# Mutating a minibinder against an AbiEii/AbiGii family toxin

The target is a nucleotidyl transferase of the AbiEii/AbiGii toxin family, from Bacteria candidate phyla.

Target sequence: MEQSKTADGIKIDSLLDIAVNKTFTIYQKPRGRDFIDLYLIIKEKEWSFTDLRKKARSKFETHMDPLQMAKQLLEADIVVDYPRMLLPLEPKIWQDFWKQEAAKLKNEALV

Starting binder: QSALERRFRQLKDVLRVLFERLQVDEEDERRFRRLRREYRRRGRASRRIVRELRRLAVSILSERFQ

The two are predicted to dock like this:
């Protein structure tokens, strides 16, 4: 994807693509680090998971069912594949974030 | 019909996770059991069964995270 921004804009576009890819990975077959990495990106950049899901739908040309995604987000605490001692962030913080994102998906599943 | 069966299985899996991960009241559990019984009696999914499973999942998420 060609970029017309400054060096900071090029860095942001690359990070956005990483975040979009991790969003799709979480829908399919997440690793524990995917939840942690995406949480940190969202908090630092103040990006919206809703917008990332829209971008992932466009990039991968795949509808991501909101209730299926909610299921994936609620299982964040059992998909752990990294040593705990390497994580200074308390797991509850990012796990609660993903639980709240799962709850928001109910609004897209009405009807 | 195969699309309905896939959706039924998907929603059943969703609800199992919701019941495991969230505190769900007895009424919601009874609703799930009734819908699974209806599926077994019918022998196949229907639009009504799928719709009610979806509504149940939404209800559970709404109650837990207000």
């Amino acid at each position: 994807m060609e970029q017309s921004k400054t060096a900071d804009g090029i860095k942001i576009d690359s990070l956005l693509d990483i975040a979009v890819n991790k969003t799709f990975t979480i829908y399919q077959k997440p690793r524990g680090r995917d939840f942690i990495d995406l949480y940190l990106i969202i908090k630092e950049k103040e990006w919206s998971f809703t917008d990332l899901r829209k971008k992932a739908r466009s990039k991968f040309e795949t509808h991501m069912d909101p209730l299926q995604m909610a299921k994936q987000l609620l299982e964040a605490d059992i998909v752990v594949d990294y040593p705990r001692m390497l994580l200074p962030l308390e797991p509850k913080i990012w796990q609660d974030f993903w639980k709240q994102e799962a709850a928001k998906l109910k609004n897209e599943a009405l009807v | 019909q195969s699309a309905l069966e896939r959706r039924f299985r998907q929603l059943k899996d969703v609800l199992r996770v919701l019941f495991e991960r969230l505190q769900v009241d007895e009424e919601d559990e009874r609703r799930f059991r009734r819908l699974r019984r209806e599926y077994r009696r019918r022998g196949r999914a229907s639009r009504r069964i799928v719709r009610e499973l979806r509504r149940l999942a939404v209800s559970i998420l709404s109650e837990r995270f207000q």

All structures here are predicted, and every binding outcome is computed from them rather than measured.

1. Can A3→R be regarded as beneficial for engaging the target? No, it is predicted to be inconsequential. Position 3 lies near the start of the binder's first helix, where neither alanine nor arginine makes steady contact with the target. The starting design remains the reference, meaning the best design so far, on which each new variant is built.

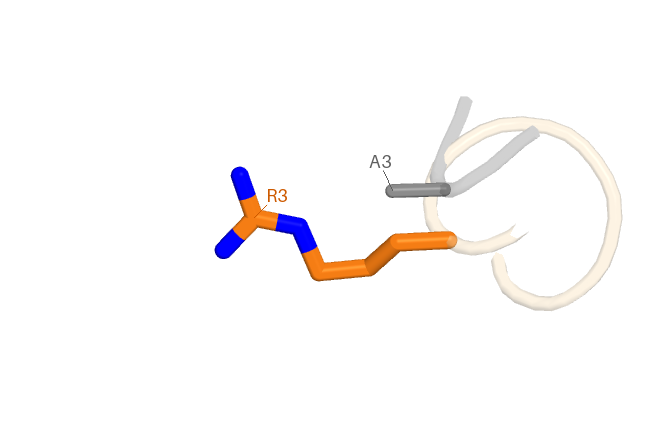
A3→R, with the old side chain gray and the new one orange; target residues, blue in these close-ups, are too distant to be drawn here. Only one of the repeated predictions is pictured each time, with dashes for its possible hydrogen bonds; a bond that most other predictions lack is treated as absent in the text.

2. Does V17→S push the binder's affinity up or down? Down, and a long way, the prediction says. In the reference, this first-helix valine rests against the target's K71 and E75. With serine, the binder cannot be placed reliably. Charged side chains have nonpolar stems, and a small polar residue probably covers them less well than valine.

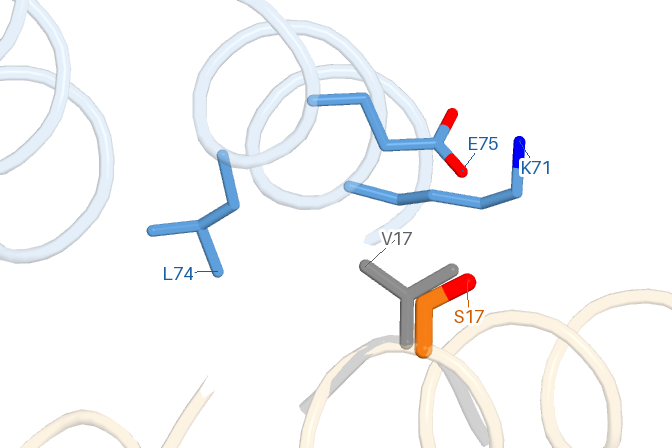
V17→S laid onto the reference pose, beside target K71, L74 and E75.

3. If R21→Q, L61→F and F65→R were the only differences from the reference, would binding remain the same? No, it is expected to fall sharply. The binder's R21 forms a salt bridge with target D77 and lies against I78. Its L61, in the third helix, meets target K106, and F65, in the tail beyond, covers target L74, K99 and A103. The variant has no dependable pose. Losing a charge pair and putting a charge on a largely nonpolar patch could both hurt, but the mutations cannot be judged separately.

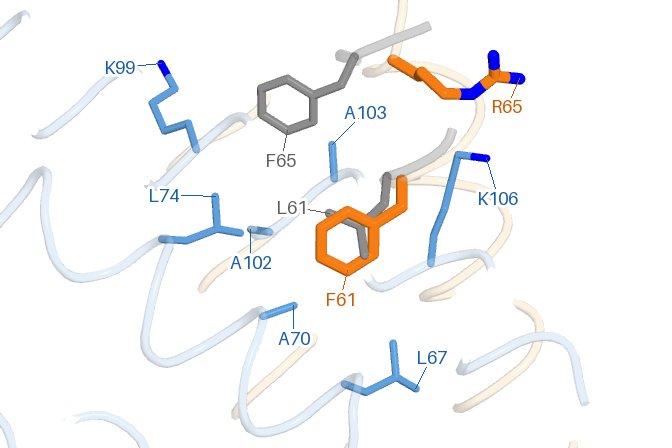
L61→F and F65→R, with target L67, A70, L74, K99, A102, A103 and K106.

4. Does S62→N weaken binding? Yes, in the model it does. The third-helix serine sits against target K106, whereas asparagine only grazes K106 and L110. The binder's L22 also loses touch with target L74, suggesting that the larger residue shifts how the binder sits.

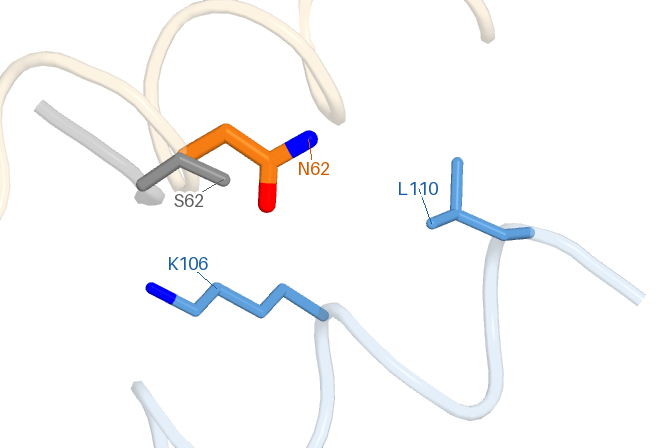
S62→N next to target K106 and L110.

5. Is the R21→N variant a stronger binder? No, it is predicted to be weaker. Asparagine touches target L74 but gives up arginine's salt bridge to D77 and its contact with I78. The binder's L22 and S62 also come away from target L74 and K106, respectively. A short, neutral side chain apparently cannot replace arginine's reach and charge.

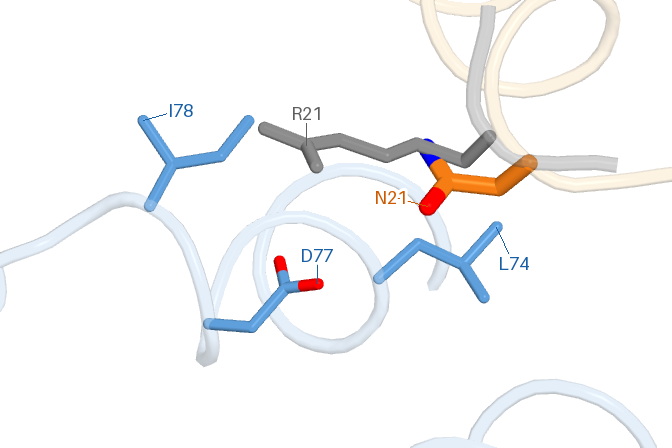
R21→N with target L74, D77 and I78.

6. Does L22→F reduce binding to the target? Yes, computed binding falls. Both leucine and phenylalanine reach target L74 from the loop after the first helix, so the ring gains no new partner. Meanwhile, the binder's V17 leaves target E75, and R21 loses its salt bridge to D77. The added bulk may displace this end of the helix.

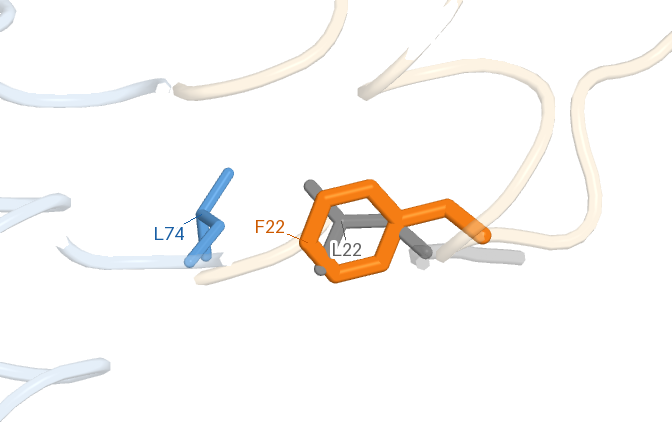
L22→F beside target L74.

7. Would L18→F benefit engagement of the target? Yes, the predicted benefit is large. Leucine at this first-helix position only brushes target L74, while phenylalanine settles against L67, A70, K71 and L74. The ring seems to fill a mostly hydrophobic space that leucine leaves open. The binder's V58 also gains target L67 and its L61 gains A70, although S62 slips off target K106. This variant becomes the reference.

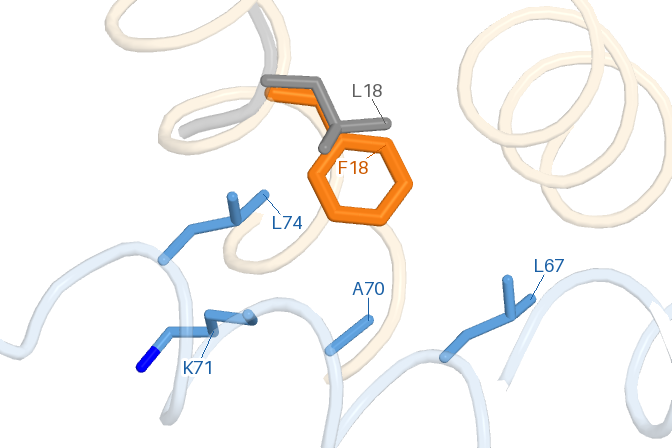
L18→F with target L67, A70, K71 and L74.

8. Which way do D13→W, L22→M and S62→L together move affinity? Steeply down, according to the model. Tryptophan lies against target K71, which aspartate hardly reaches, and methionine keeps leucine's contact with target L74. The new L62 presses on target K106 and L110, while the binder's V58 loses L110. The contacts do not explain so large a drop or single out a cause.

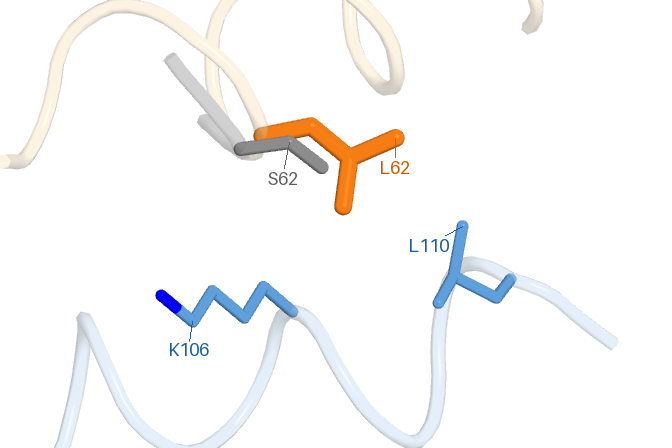
S62→L with target K106 and L110.

9. With D13→N as the only difference from the reference, would binding stay the same? Yes, it is expected to stay about level. Aspartate and asparagine both just skim target K71 from the first helix, so the negative charge appears to contribute little. The reference keeps D13.

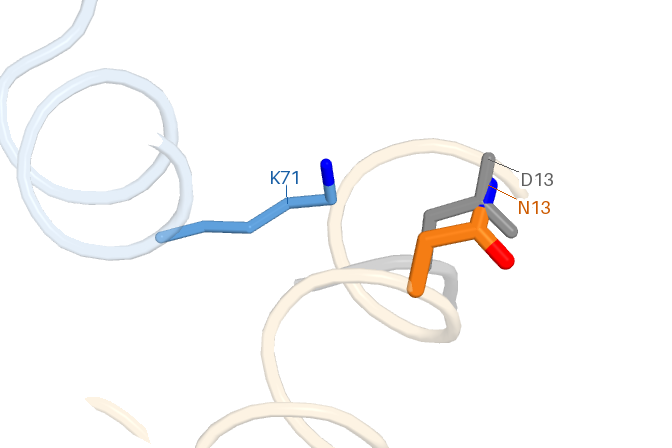
D13→N near target K71.

10. Do Q10→M, V17→S and S62→N together weaken binding? No, predicted binding looks essentially unaffected. In the first helix, methionine keeps glutamine's contact with target Q68 and adds D65, while S17 keeps target K71 but loses E75. N62 and the backbone of the binder's F65 form hydrogen bonds with target K106. The binder's R54 meets target L67 and takes over from R7 as the salt-bridge partner of D65. However, its F18 loses target A70, and R21 loses the bridge to D77. Gains and losses seem to cancel, and the reference stands.

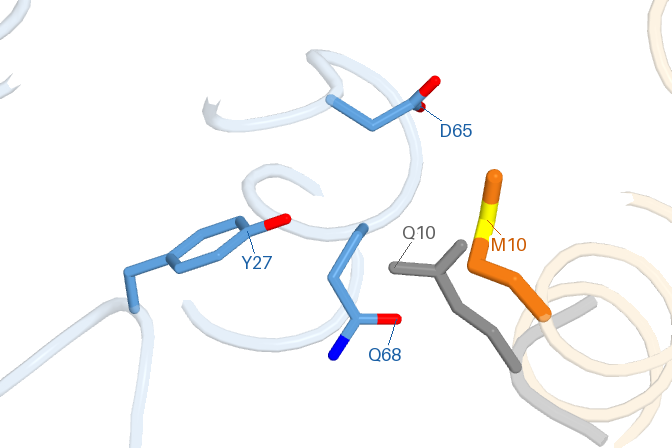
Q10→M with target Y27, D65 and Q68.

11. Is the variant carrying L11→M, F18→R and Q66→H a stronger binder? No, it is modelled as far weaker, with no trustworthy pose. In the reference, L11 has only a glancing contact with target L67, and the terminal Q66 has no steady partner. F18→R is the likeliest cause, though it is not tested alone: it puts a positive charge among target L67, A70 and L74, next to the like-charged K71.

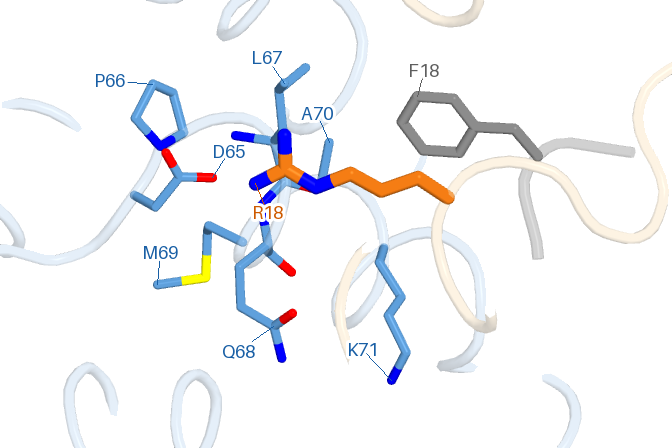
F18→R laid onto the reference pose, with target residues D65 through K71.

12. Do D13→Y, F18→L and R54→F reduce binding? Yes, the predicted reduction is severe, and the binder's placement becomes uncertain. The variant puts a ring at marginal position 13, removes the well-seated one at 18, and gives up the third-helix R54's hydrogen bond to the backbone of target A109. The starting design holds a pose with L18, so the other mutations probably share the responsibility.

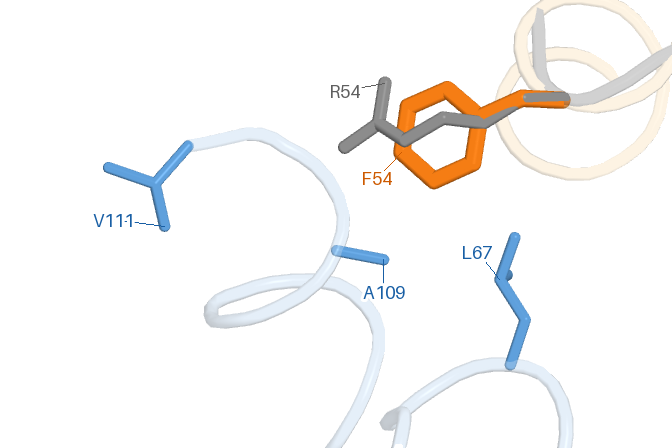
R54→F laid onto the reference pose, near target L67, A109 and V111.

13. Can V58→L, L61→A and F65→N be counted as beneficial? No, they are predicted to be highly detrimental, and no convincing complex emerges. In the reference, V58 touches target L67, A109 and L110, L61 touches A70 and K106, and F65 touches L74, K99 and A103. Shrinking L61 and making position 65 polar plausibly strips away hydrophobic cover, while leucine may crowd position 58. Their individual effects are unknown.

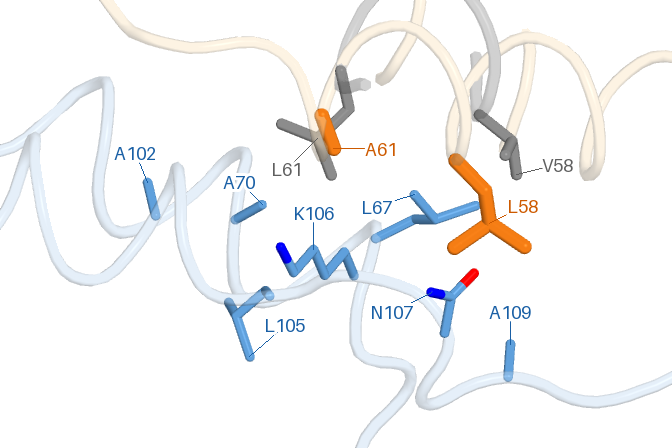
V58→L and L61→A, with target L67, A70, A102, L105, K106, N107 and A109.

14. With F18 now in place, does V17→S send affinity up or down? Down, in the prediction. Serine keeps target K71 but loses E75. The binder's R21 switches its salt bridge from target D77 to E75, and Q10 and S62 gain target D65 and K106, respectively, but V58 loses target L67 and A109. The penalty is milder than in variant 2, perhaps because F18 steadies the interface.

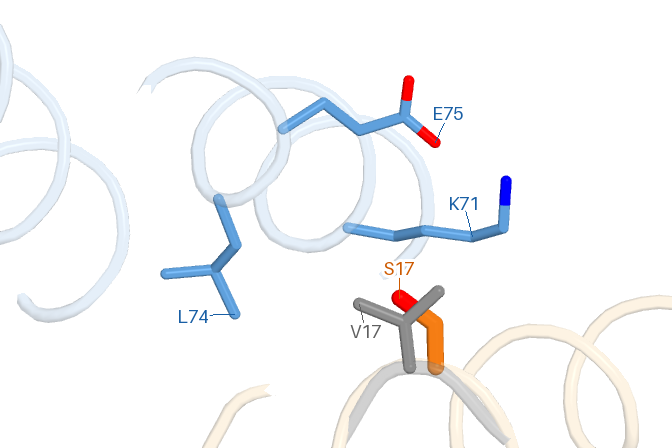
V17→S with target K71, L74 and E75.

15. If Q10→M, V17→S and R55→V were the only differences, would binding remain the same? No, it is predicted to increase. M10 spans target D65 and Q68, and S17 again retains only K71. In the third helix, V55 grazes target L110, where arginine has no steady contact. The binder's R54 replaces R7 in pairing with target D65 and also meets L67, and S62 regains target K106. Its V58 and L61 lose target A109 and A70, respectively. Since V17→S alone is unfavorable, M10, V55 or the combination presumably outweighs it. All three mutations enter the new reference.

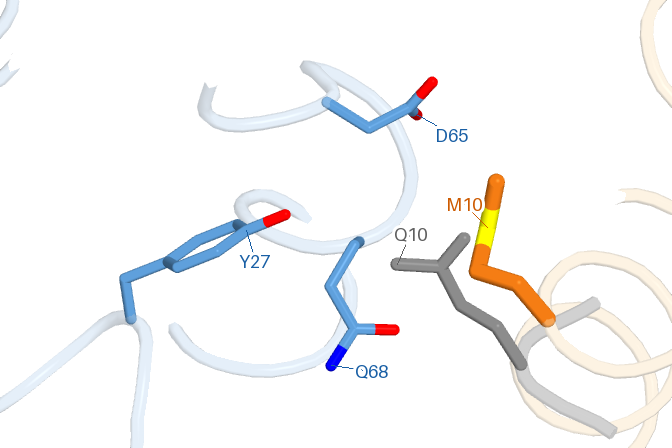
Q10→M beside target Y27, D65 and Q68.

16. Does R21→Y weaken binding? Yes, greatly, by this prediction. In the current reference, arginine forms a salt bridge with target E75 and lies against I78. Tyrosine touches both but cannot supply the charge. The binder's S17 gains a hydrogen bond to target E75 and its F65 picks up L74, while F18 loses target A70. As with asparagine, the missing positive charge is a likely reason for the decline.

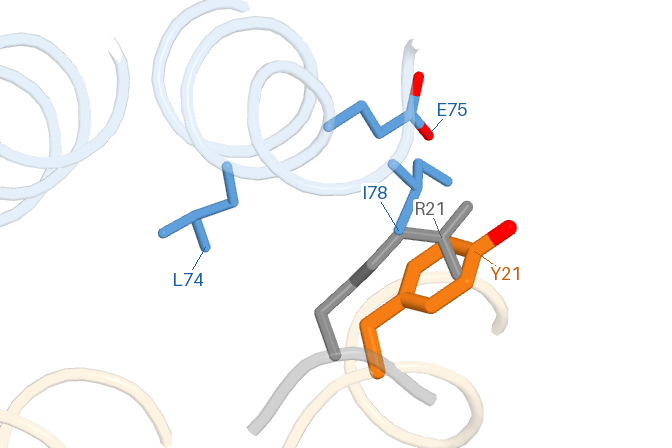
R21→Y with target L74, E75 and I78.

The best design overall is variant 15, which carries Q10→M, V17→S, L18→F and R55→V. It has a confidently modelled interface and is predicted to bind far better than the starting design.

Final binder: QSALERRFRMLKDVLRSFFERLQVDEEDERRFRRLRREYRRRGRASRRIVRELRVLAVSILSERFQ

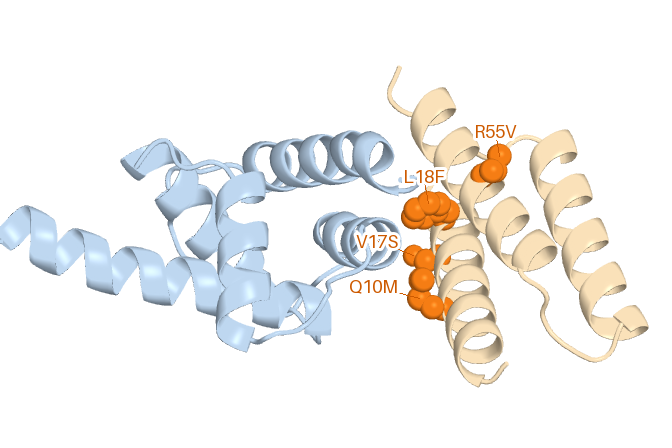
The final complex, with the target pale blue, the binder pale orange and the side chains that differ from the start as orange spheres.

What does this target want from a binder? The predictions favor hydrophobic cover over its L67, A70, K71 and L74, above all from phenylalanine at binder position 18, flanked by V14 and L22. They favor arginine at binder position 21, within reach of target E75 or D77. In the best design, the binder's R54 and M10 meet target D65, A57 rests on L67, and V58, L61, S62 and F65 line the stretch from target A103 to L110, though most of these are never varied alone. At binder position 17, valine is preferred in single comparisons, and serine is accommodated only alongside other mutations.

The predictions argue against removing the charge at binder position 21, or introducing phenylalanine at 22 or asparagine at 62 on its own. Polar or charged replacements for the binder's F18 and F65 also look risky, although that evidence comes only from combined mutations.